# Changes to a nanobody against a winged helix-turn-helix regulator

The target is a winged helix-turn-helix transcriptional regulator from Candidatus Borkfalkia, possibly one domain of the full protein. The binder is a 126-residue nanobody. Everything here, structures and outcomes alike, is a computed prediction; no assay stands behind it.

Target sequence: MRAIRLESMQNLHVAELNVLVILIDRLGTESKRLDYAELAEELGYSRNTIKYNIDKLAEAGLISKAGGKLTVIQDIFVEMPTG

Starting nanobody: QVQLVESGGGLVQAGGSLRLSCAVSGRTSSTYLMGWFRQAPGKEREFVAGILWSGSLAYVADSAKGRFTISRDNAKNSVYLQMDSLKPEDTALYYCAARLRGGTGPIFTASGLNYWGQGTQVTVSS

Computed backbone of the complex, before any changes:
């Protein structure tokens, strides 16, 4: 089971974290186009807020944007001890 | 409809361990994320740990990082919170909560969760 690095989490605003988690769920290891309006409705944000936070996550190196598709950068994860 | 039942709380000395369980029943196919929250007397309910129902990600709040582990058992439809190196400040009522697809609101706040258990008390003595 994987977790986000502590350093990556400490630099995230709450809105950025909410967006990142939903991207991880929707994307997994794939590169896909996502409907920002659907994400906004689910998180209770405006579409502009979703776009802003996606741009911030990309600037932080946590996701990449290429060709209209989004990808979660996989080296943000570390292996969690299993209980 | 989803039903959540916590168990495993109790009284433990500082440095000890407890394992909380959350049995999930009902229509679990729409469950998206499970989480543990806690509420100490006089404080707001706070996020402790969460796990995507797929098992692809677990996330633990900074206050519990390195001490608590969240896990899921698909066969038993259960979510667990393993709590090690417990401190008196971990004393709280611990809740299991579920967010379903179609739910709205921010993920890591009480308002973003659709279903809640009744809570299980954890008391850590010094």
């Amino acid at each position: 089971m994987r977790a986000i690095r502590l350093e990556s989490m400490q630099n995230l605003h709450v809105a950025e974290l909410n967006v990142l988690v939903i991207l991880i769920d929707r994307l997994g290891t794939e590169s896909k186009r996502l409907d920002y309006a659907e994400l906004a409705e689910e998180l209770g944000y405006s579409r502009n807020t979703i776009k802003y936070n996606i741009d911030k996550l990309a600037e932080a190196g946590l996701i990449s944007k290429a060709g209209g598709k989004l990808t979660v950068i996989q080296d943000i994860f570390v292996e969690m001890p299993t209980g | 409809q989803v039903q959540l039942v916590e168990s495993g709380g109790g009284l433990v000395q500082a440095g000890g361990s407890l394992r909380l369980s959350c049995a999930v029943s009902g229509r679990t196919s729409s469950t998206y994320l499970m989480g543990w929250f806690r509420q100490a007397p006089g404080k707001e309910r706070e996020f402790v740990a969460g796990i995507l129902w797929s098992g692809s990600l677990a996330y633990v709040a900074d206050s519990a990082k390195g001490r608590f582990t969240i896990s899921r058992d698909n066969a038993k439809n259960s979510v667990y919170l393993q709590m090690d190196s417990l401190k008196p400040e971990d004393t709280a009522l611990y809740y299991c909560a579920a967010r379903l697809r179609g739910g709205t609101g921010p993920i890591f706040t009480a308002s973003g969760l659709n279903y809640w258990g009744q809570g299980t008390q954890v008391t850590v003595s010094s």

Residues are numbered sequentially along each chain, so the nanobody numbers do not follow an antibody scheme.

The site on the target combines a nonpolar surface (Ile4, Met9, Leu17, Val21, Ile24, Leu43 and Phe77) with a charged rim that includes Arg2, Asp25, Arg26 and Glu42. In the starting model, the nanobody's CDR2 covers the Met1 to Ile4 end: Leu57 packs on Ala3, Ile4 and Ile24, while Ala58 pairs backbone to backbone with Arg2. CDR3 covers the other side, where Arg101 forms a salt bridge with Asp25, Gly105 pairs through its backbone with Glu42, and Ile107 and Phe108 sit against the helical residues Leu17 and Val21 and their neighbours. This nanobody is the first reference.

## 1. p.Gly103Thr/p.Pro106Tyr

Under p.Gly103Thr/p.Pro106Tyr, both in CDR3, the predicted affinity of this binder moves downward. In the reference, Gly103 only grazes the target's Glu42, and Pro106 lies lightly against Asn18, Leu43 and Tyr45. In the mutant, neither new side chain has a placement that can be trusted. Both replacements are larger, so crowding is a possible reason, but the pair cannot say which change matters. The starting nanobody remains the reference.

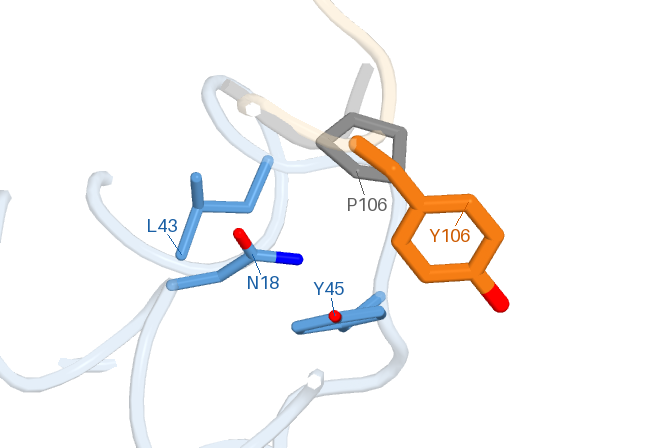
Close-up of p.Pro106Tyr with target residues Asn18, Leu43 and Tyr45; the old side chain is gray, the new one orange and the target's residues blue. These views use one predicted model apiece and draw its polar contacts as dashes; the description keeps to bonds found in a majority of the models.

## 2. p.Leu57Pro/p.Tyr59Phe

When p.Leu57Pro/p.Tyr59Phe is applied in CDR2, contact with the target is expected to persist at about the same strength. Leu57 packs on the target's Ala3, Ile4 and Ile24; Pro57 keeps Ala3 and Ile24 and exchanges Ile4 for Phe77. Tyr59 packs on Met9 and Leu17, whereas Phe59 packs on Ile4 and Val21. One set of nonpolar contacts replaces another, which probably explains the even result. The reference does not change.

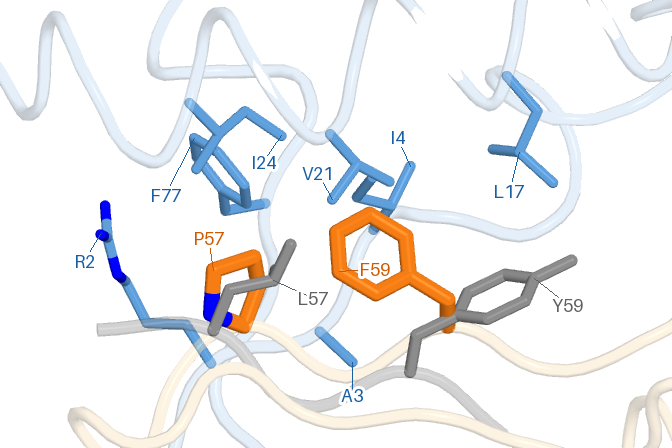
Close-up of p.Leu57Pro and p.Tyr59Phe with target residues Arg2, Ala3, Ile4, Leu17, Val21, Ile24 and Phe77.

## 3. p.Leu57Lys/p.Gly105Ser

With p.Leu57Lys/p.Gly105Ser, one change in CDR2 and one in CDR3, this binder is predicted to grip the target worse. Leu57 sits on the nonpolar Ala3, Ile4 and Ile24, and Gly105 pairs backbone to backbone with Glu42. Neither replacement is placed reliably in the model. A lysine would bring a positive charge to a greasy patch, a plausible cost, though the serine may share the blame. The mutant is set aside.

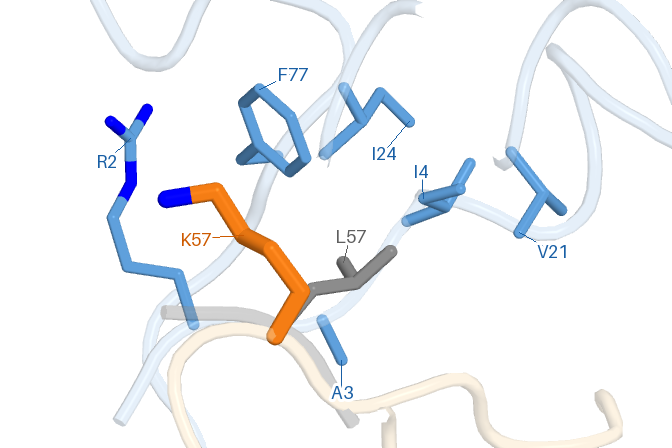
Close-up of p.Leu57Lys with target residues Arg2, Ala3, Ile4, Val21, Ile24 and Phe77.

## 4. p.Gly105Val

Against the target, the p.Gly105Val variant is predicted to perform worse than the reference. This is a single change, so the loss belongs to position 105 in CDR3. Glycine has no side chain, and here its backbone pairs with the backbone of the target's Glu42. The model gives Val105 no dependable position. The likeliest reading is that added bulk is poorly tolerated beside that backbone contact. The starting nanobody is still the reference.

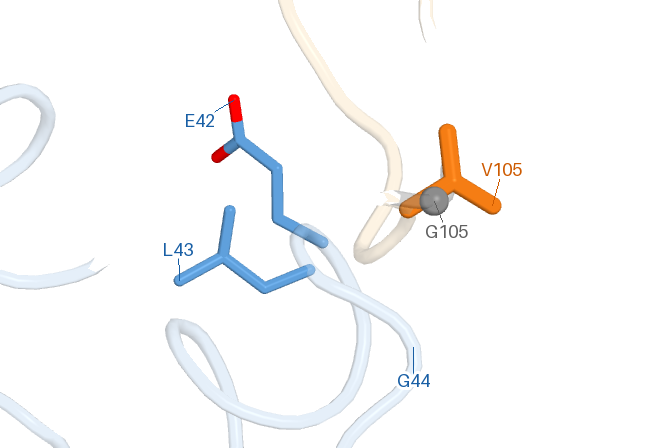
Close-up of p.Gly105Val, laid onto the earlier design's pose, with target residues Glu42, Leu43 and Gly44.

## 5. p.Gly55Gln

Binding is evaluated for p.Gly55Gln in CDR2, which is predicted to help. Gly55 does little more than graze the target's Met1. Gln55 reaches Arg2 with hydrogen bonds from both its backbone and its side chain, and packs on Ile24. Nearby, Leu52 gains packing on Val21, Ser54 a hydrogen bond to Asp25, and Leu57 packing on Arg2. A long polar side chain probably suits this edge, where a charged residue lies beside a nonpolar one. This mutant becomes the reference.

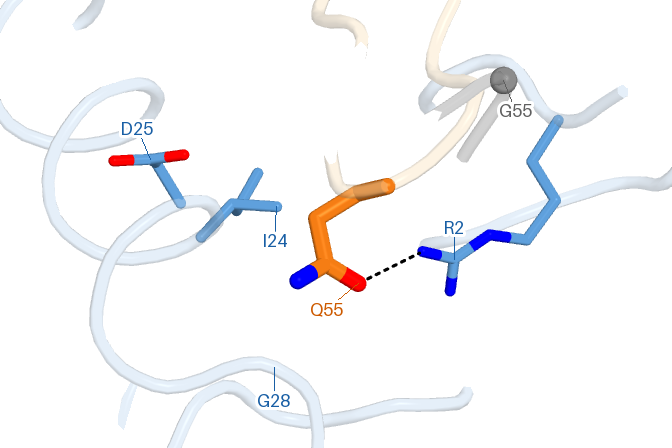
Close-up of p.Gly55Gln, with the old binder laid onto the new pose, and target residues Arg2, Ile24, Asp25 and Gly28.

## 6. p.Leu57Asn/p.Phe108Arg

Under p.Leu57Asn/p.Phe108Arg, in CDR2 and CDR3, the predicted affinity of this binder moves sharply downward. In the new reference, Leu57 packs on Arg2, Ala3, Ile4, Ile24 and Phe77, and Phe108 packs on Leu17 and Val21. The mutant offers no reliable placement for either replacement. Both swap a nonpolar side chain for a polar or charged one over largely nonpolar surface, a probable reason for the loss, but their shares cannot be separated. The Gln55 nanobody stays as the reference.

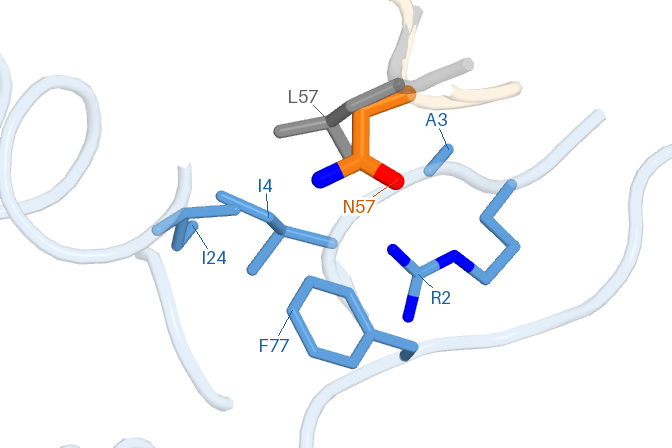
Close-up of p.Leu57Asn, laid onto the earlier design's pose, with target residues Arg2, Ala3, Ile4, Ile24 and Phe77.

## 7. p.Leu57Val

When p.Leu57Val is applied in CDR2, contact with the target is predicted to strengthen. Val57 itself touches less than Leu57 did, keeping Ile4 and Phe77 but giving up Arg2, Ala3 and Ile24. The gains lie elsewhere: Ala58 adds backbone pairing with Ile4, the Phe108 backbone bonds to Asn18, and the Gln55 side chain bonds to the backbone of Asp25. In exchange, Gln55 loses its side-chain bond to Arg2, Ala58 its packing on Met1, and Tyr59 its packing on Leu17. A smaller nonpolar residue may let the neighbouring strand settle closer. This mutant is the new reference.

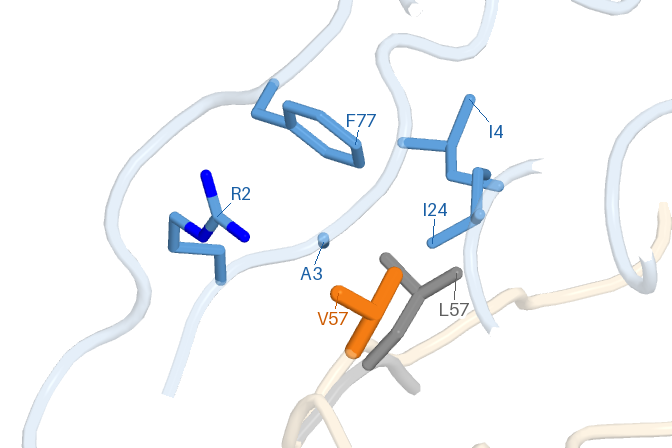
Close-up of p.Leu57Val with target residues Arg2, Ala3, Ile4, Ile24 and Phe77.

## 8. p.Leu52Pro/p.Gly105Arg

With p.Leu52Pro/p.Gly105Arg, in CDR2 and CDR3, this binder is predicted to grip the target worse. Leu52 packs on Val21, Ile24 and Asp25; Pro52 keeps only a faint touch on Asp25. Arg105 exchanges the backbone pairing with Glu42 for a backbone hydrogen bond to Asn18. The whole pose shifts: Tyr32 gains contacts with Val21 and Ile22, while Gln55 loses Ile24 and Asp25, and Ser56 loses its backbone pairing with Arg2. The lost contacts probably outweigh the new ones, but the two changes cannot be told apart. The Val57 nanobody remains the reference.

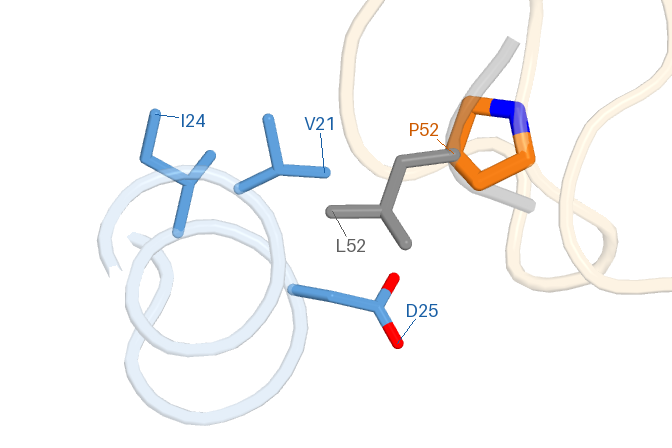
Close-up of p.Leu52Pro with target residues Val21, Ile24 and Asp25.

## 9. p.Pro106Tyr

Against the target, the p.Pro106Tyr variant is predicted to perform far worse than the reference. The same CDR3 change appeared earlier beside p.Gly103Thr; here it stands alone, and the loss is its own. Pro106 has only light contact with Asn18, Leu43 and Tyr45, so the contacts given up do not explain so large a drop. Tyr106 has no trustworthy placement, and a large ring may simply lack room. The reference is unchanged.

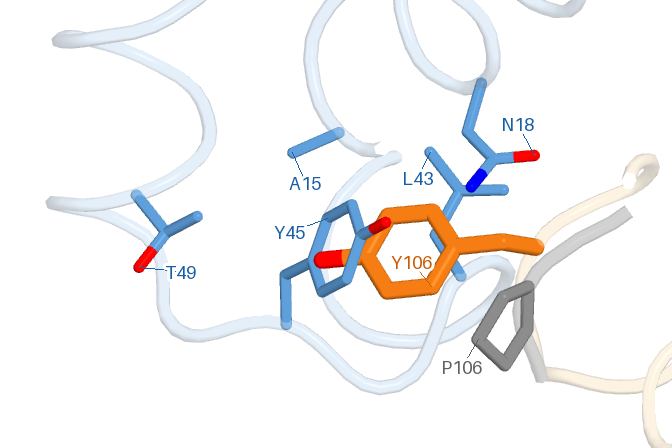
Close-up of p.Pro106Tyr, laid onto the earlier design's pose, with target residues Ala15, Asn18, Leu43, Tyr45 and Thr49.

## 10. p.Ile51Leu/p.Phe108Val

Binding is evaluated for p.Ile51Leu/p.Phe108Val, in CDR2 and CDR3, and the pair is predicted to help. Leu51 packs on the target's Met1, just as Ile51 did. Val108 gives up Val21 but keeps Leu17, Asn18 and the backbone hydrogen bond to Asn18. Tyr32 now packs on Glu42 and hydrogen-bonds to it, and Ile107 adds packing on Asn18; Ala58 loses Met80. The smaller Val108 may let its neighbours fit better, though the credit is shared. This mutant becomes the reference.

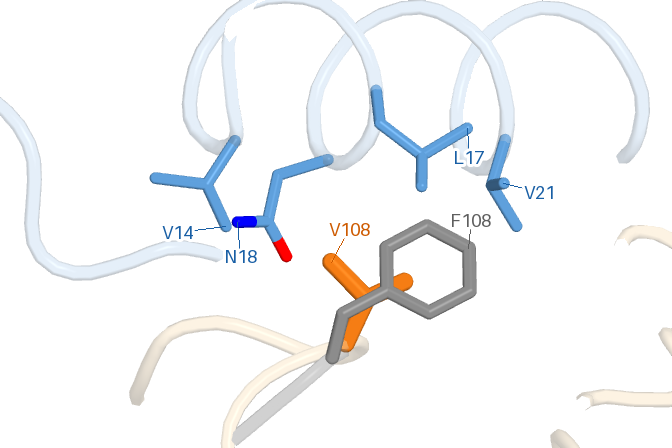
Close-up of p.Phe108Val with target residues Val14, Leu17, Asn18 and Val21.

## 11. p.Ser54Asn/p.Ile107Tyr

Under p.Ser54Asn/p.Ile107Tyr, in CDR2 and CDR3, the predicted affinity of this binder hardly moves. Ser54 hydrogen-bonds to Asp25, and Asn54 finds no stable partner. Tyr107 keeps the backbone bond to Asn18 and the packing on Val21 and Leu43, then adds Ile22 and both packing and a hydrogen bond at Glu42. Arg99 gains a salt bridge with Glu42, while Tyr32 turns from Glu42 to Asp25 and Arg26, and Val57 loses Ile4. Gains and losses appear to cancel. The reference stays as it is.

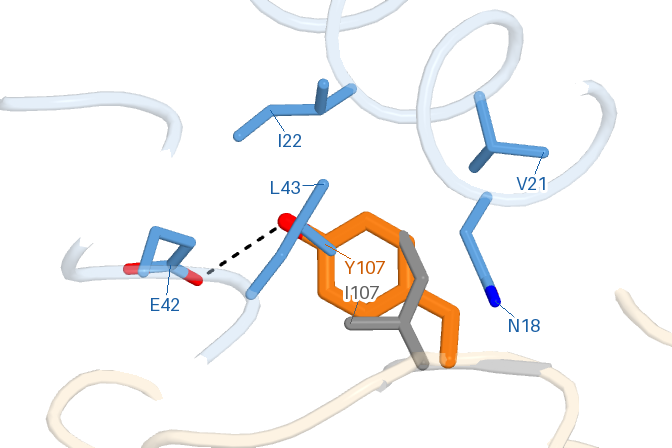
Close-up of p.Ile107Tyr with target residues Asn18, Val21, Ile22, Glu42 and Leu43.

## 12. p.Ala58Pro/p.Tyr59Leu

When p.Ala58Pro/p.Tyr59Leu is applied in CDR2, contact with the target is predicted to weaken severely. Ala58 pairs through its backbone with Arg2 and Ile4. Pro58 still packs on Met1, Arg2 and Ala3, but that pairing is gone, and so is Ser56's with Arg2. Tyr59 packs on Ile4, Met9 and Val21, where Leu59 makes only marginal contact with the first two. Proline lacks a backbone N-H, a likely part of the cost, although the loss of the aromatic ring may also count. The mutant is not carried forward.

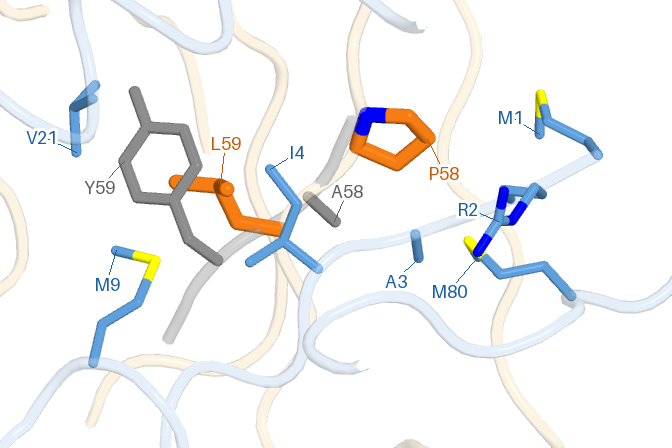
Close-up of p.Ala58Pro and p.Tyr59Leu with target residues Met1, Arg2, Ala3, Ile4, Met9, Val21 and Met80.

## 13. p.Tyr32Phe

With p.Tyr32Phe in CDR1, this binder is predicted to grip the target better. Tyr32 packs on Asp25 and Glu42 and hydrogen-bonds to Glu42. Phe32 keeps only Asp25, and Val108 loses its packing on Asn18. The listed contacts therefore shrink and do not explain the gain. One possibility is that phenylalanine, lacking the hydroxyl, costs less to bury. This mutant becomes the reference.

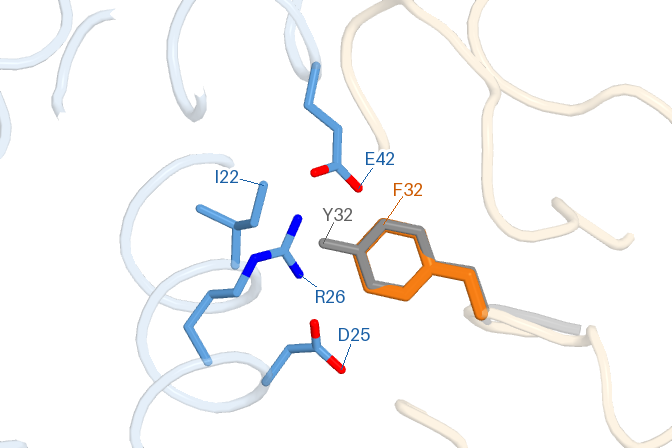
Close-up of p.Tyr32Phe with target residues Ile22, Asp25, Arg26 and Glu42.

## 14. p.Gln55Glu

Against the target, the p.Gln55Glu variant is predicted to perform on par with the reference. Gln55 in CDR2 packs on Ile24; Glu55 keeps that packing and adds a salt bridge with the target's Arg2. The opposite charges should attract, but stripping water from a charged side chain has a cost that may cancel the benefit. Gln55 stays in the reference.

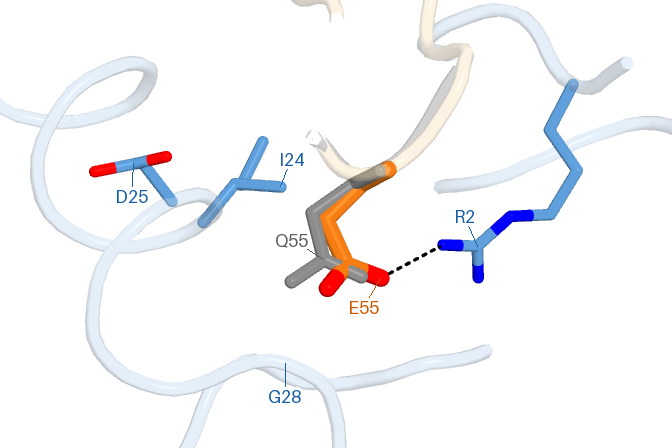
Close-up of p.Gln55Glu with target residues Arg2, Ile24, Asp25 and Gly28.

## 15. p.Val108Phe

Binding is evaluated for p.Val108Phe in CDR3, which is predicted to hurt badly. The change restores the original phenylalanine. Phe108 packs on Leu17, Asn18 and Val21, more than Val108 manages, and keeps the backbone bond to Asn18, yet Tyr59 loses Ile4. More contact at one residue does not mean a better interface; the larger ring may crowd its surroundings. The result also suggests that p.Phe108Val contributed to the earlier gain it shared with p.Ile51Leu. Val108 is retained.

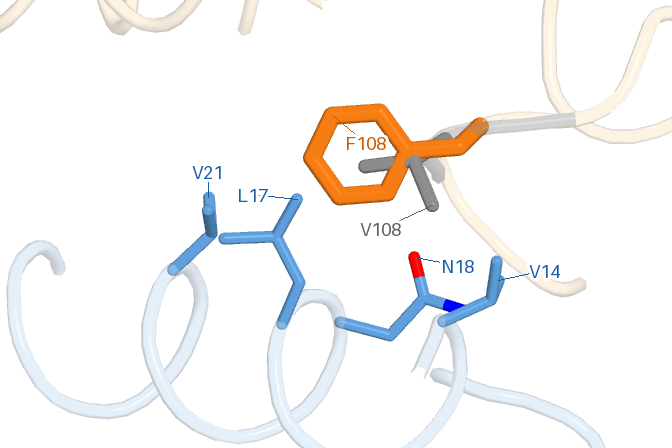
Close-up of p.Val108Phe with target residues Val14, Leu17, Asn18 and Val21.

## 16. p.Tyr59Phe/p.Gly103Asp

Under p.Tyr59Phe/p.Gly103Asp, in CDR2 and CDR3, the predicted affinity of this binder moves upward. Phe59 keeps Ile4, Met9 and Val21 and adds Leu17. Asp103, like Gly103, only skims Glu42, while its neighbour Thr104 gains packing there. Losing a hydroxyl over a nonpolar surface is a reasonable explanation, but the two changes arrive together and the credit stays shared. This mutant is the new reference.

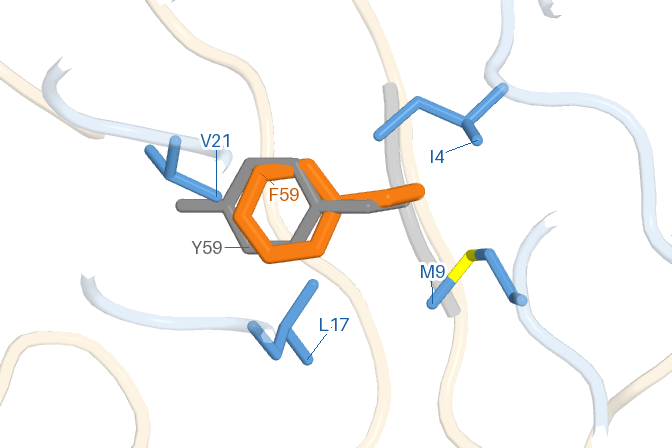
Close-up of p.Tyr59Phe with target residues Ile4, Met9, Leu17 and Val21.

## The final design

The last reference is the overall best, predicted to bind far better than the starting nanobody. It carries p.Tyr32Phe, p.Ile51Leu, p.Gly55Gln, p.Leu57Val, p.Tyr59Phe, p.Gly103Asp and p.Phe108Val.

Final nanobody: QVQLVESGGGLVQAGGSLRLSCAVSGRTSSTFLMGWFRQAPGKEREFVAGLLWSQSVAFVADSAKGRFTISRDNAKNSVYLQMDSLKPEDTALYYCAARLRGDTGPIVTASGLNYWGQGTQVTVSS

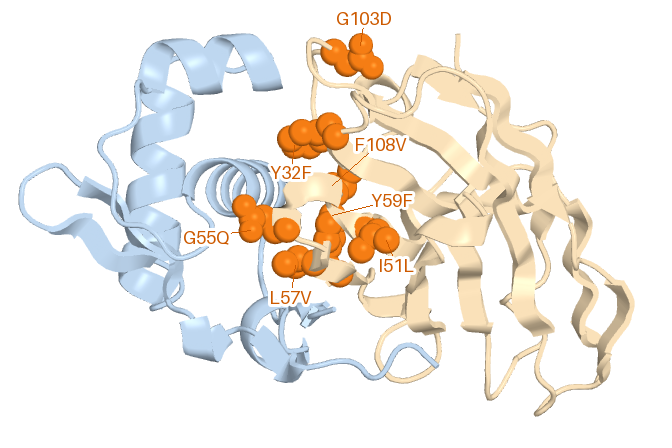
The whole final complex, with the target pale blue, the binder pale orange and the side chains that differ from the start shown as orange spheres.

## What this target wants from a binder

The predictions favor compact nonpolar side chains against the target's nonpolar surface. At position 57, valine beats leucine and proline holds even in a pair, while lysine and asparagine appear only in losing pairs. At 108, valine beats phenylalanine, and arginine belongs to a pair that fails badly. Position 59 seems to want an aromatic ring, with phenylalanine promising and leucine doubtful, each judged only in pairs. At 32, phenylalanine is favored over tyrosine.

Backbone pairing deserves protection. Gly105 should stay: valine loses alone, and serine and arginine lose in pairs. Ala58 pairs with Arg2 and Ile4, and proline there is a likely mistake. Pro106 should not become tyrosine, which loses both times it is tried.

At the charged rim, position 55 favors a long polar side chain: glutamine improves on glycine, and glutamate matches it. Arg101, facing Asp25, and Arg99, bonded to the backbone of Glu42, are never varied, so keeping them rests on their modelled contacts alone. Above all, avoid bulk in the tight parts of CDR3 and polar or charged groups over the nonpolar patch, and do not judge a change by its number of contacts.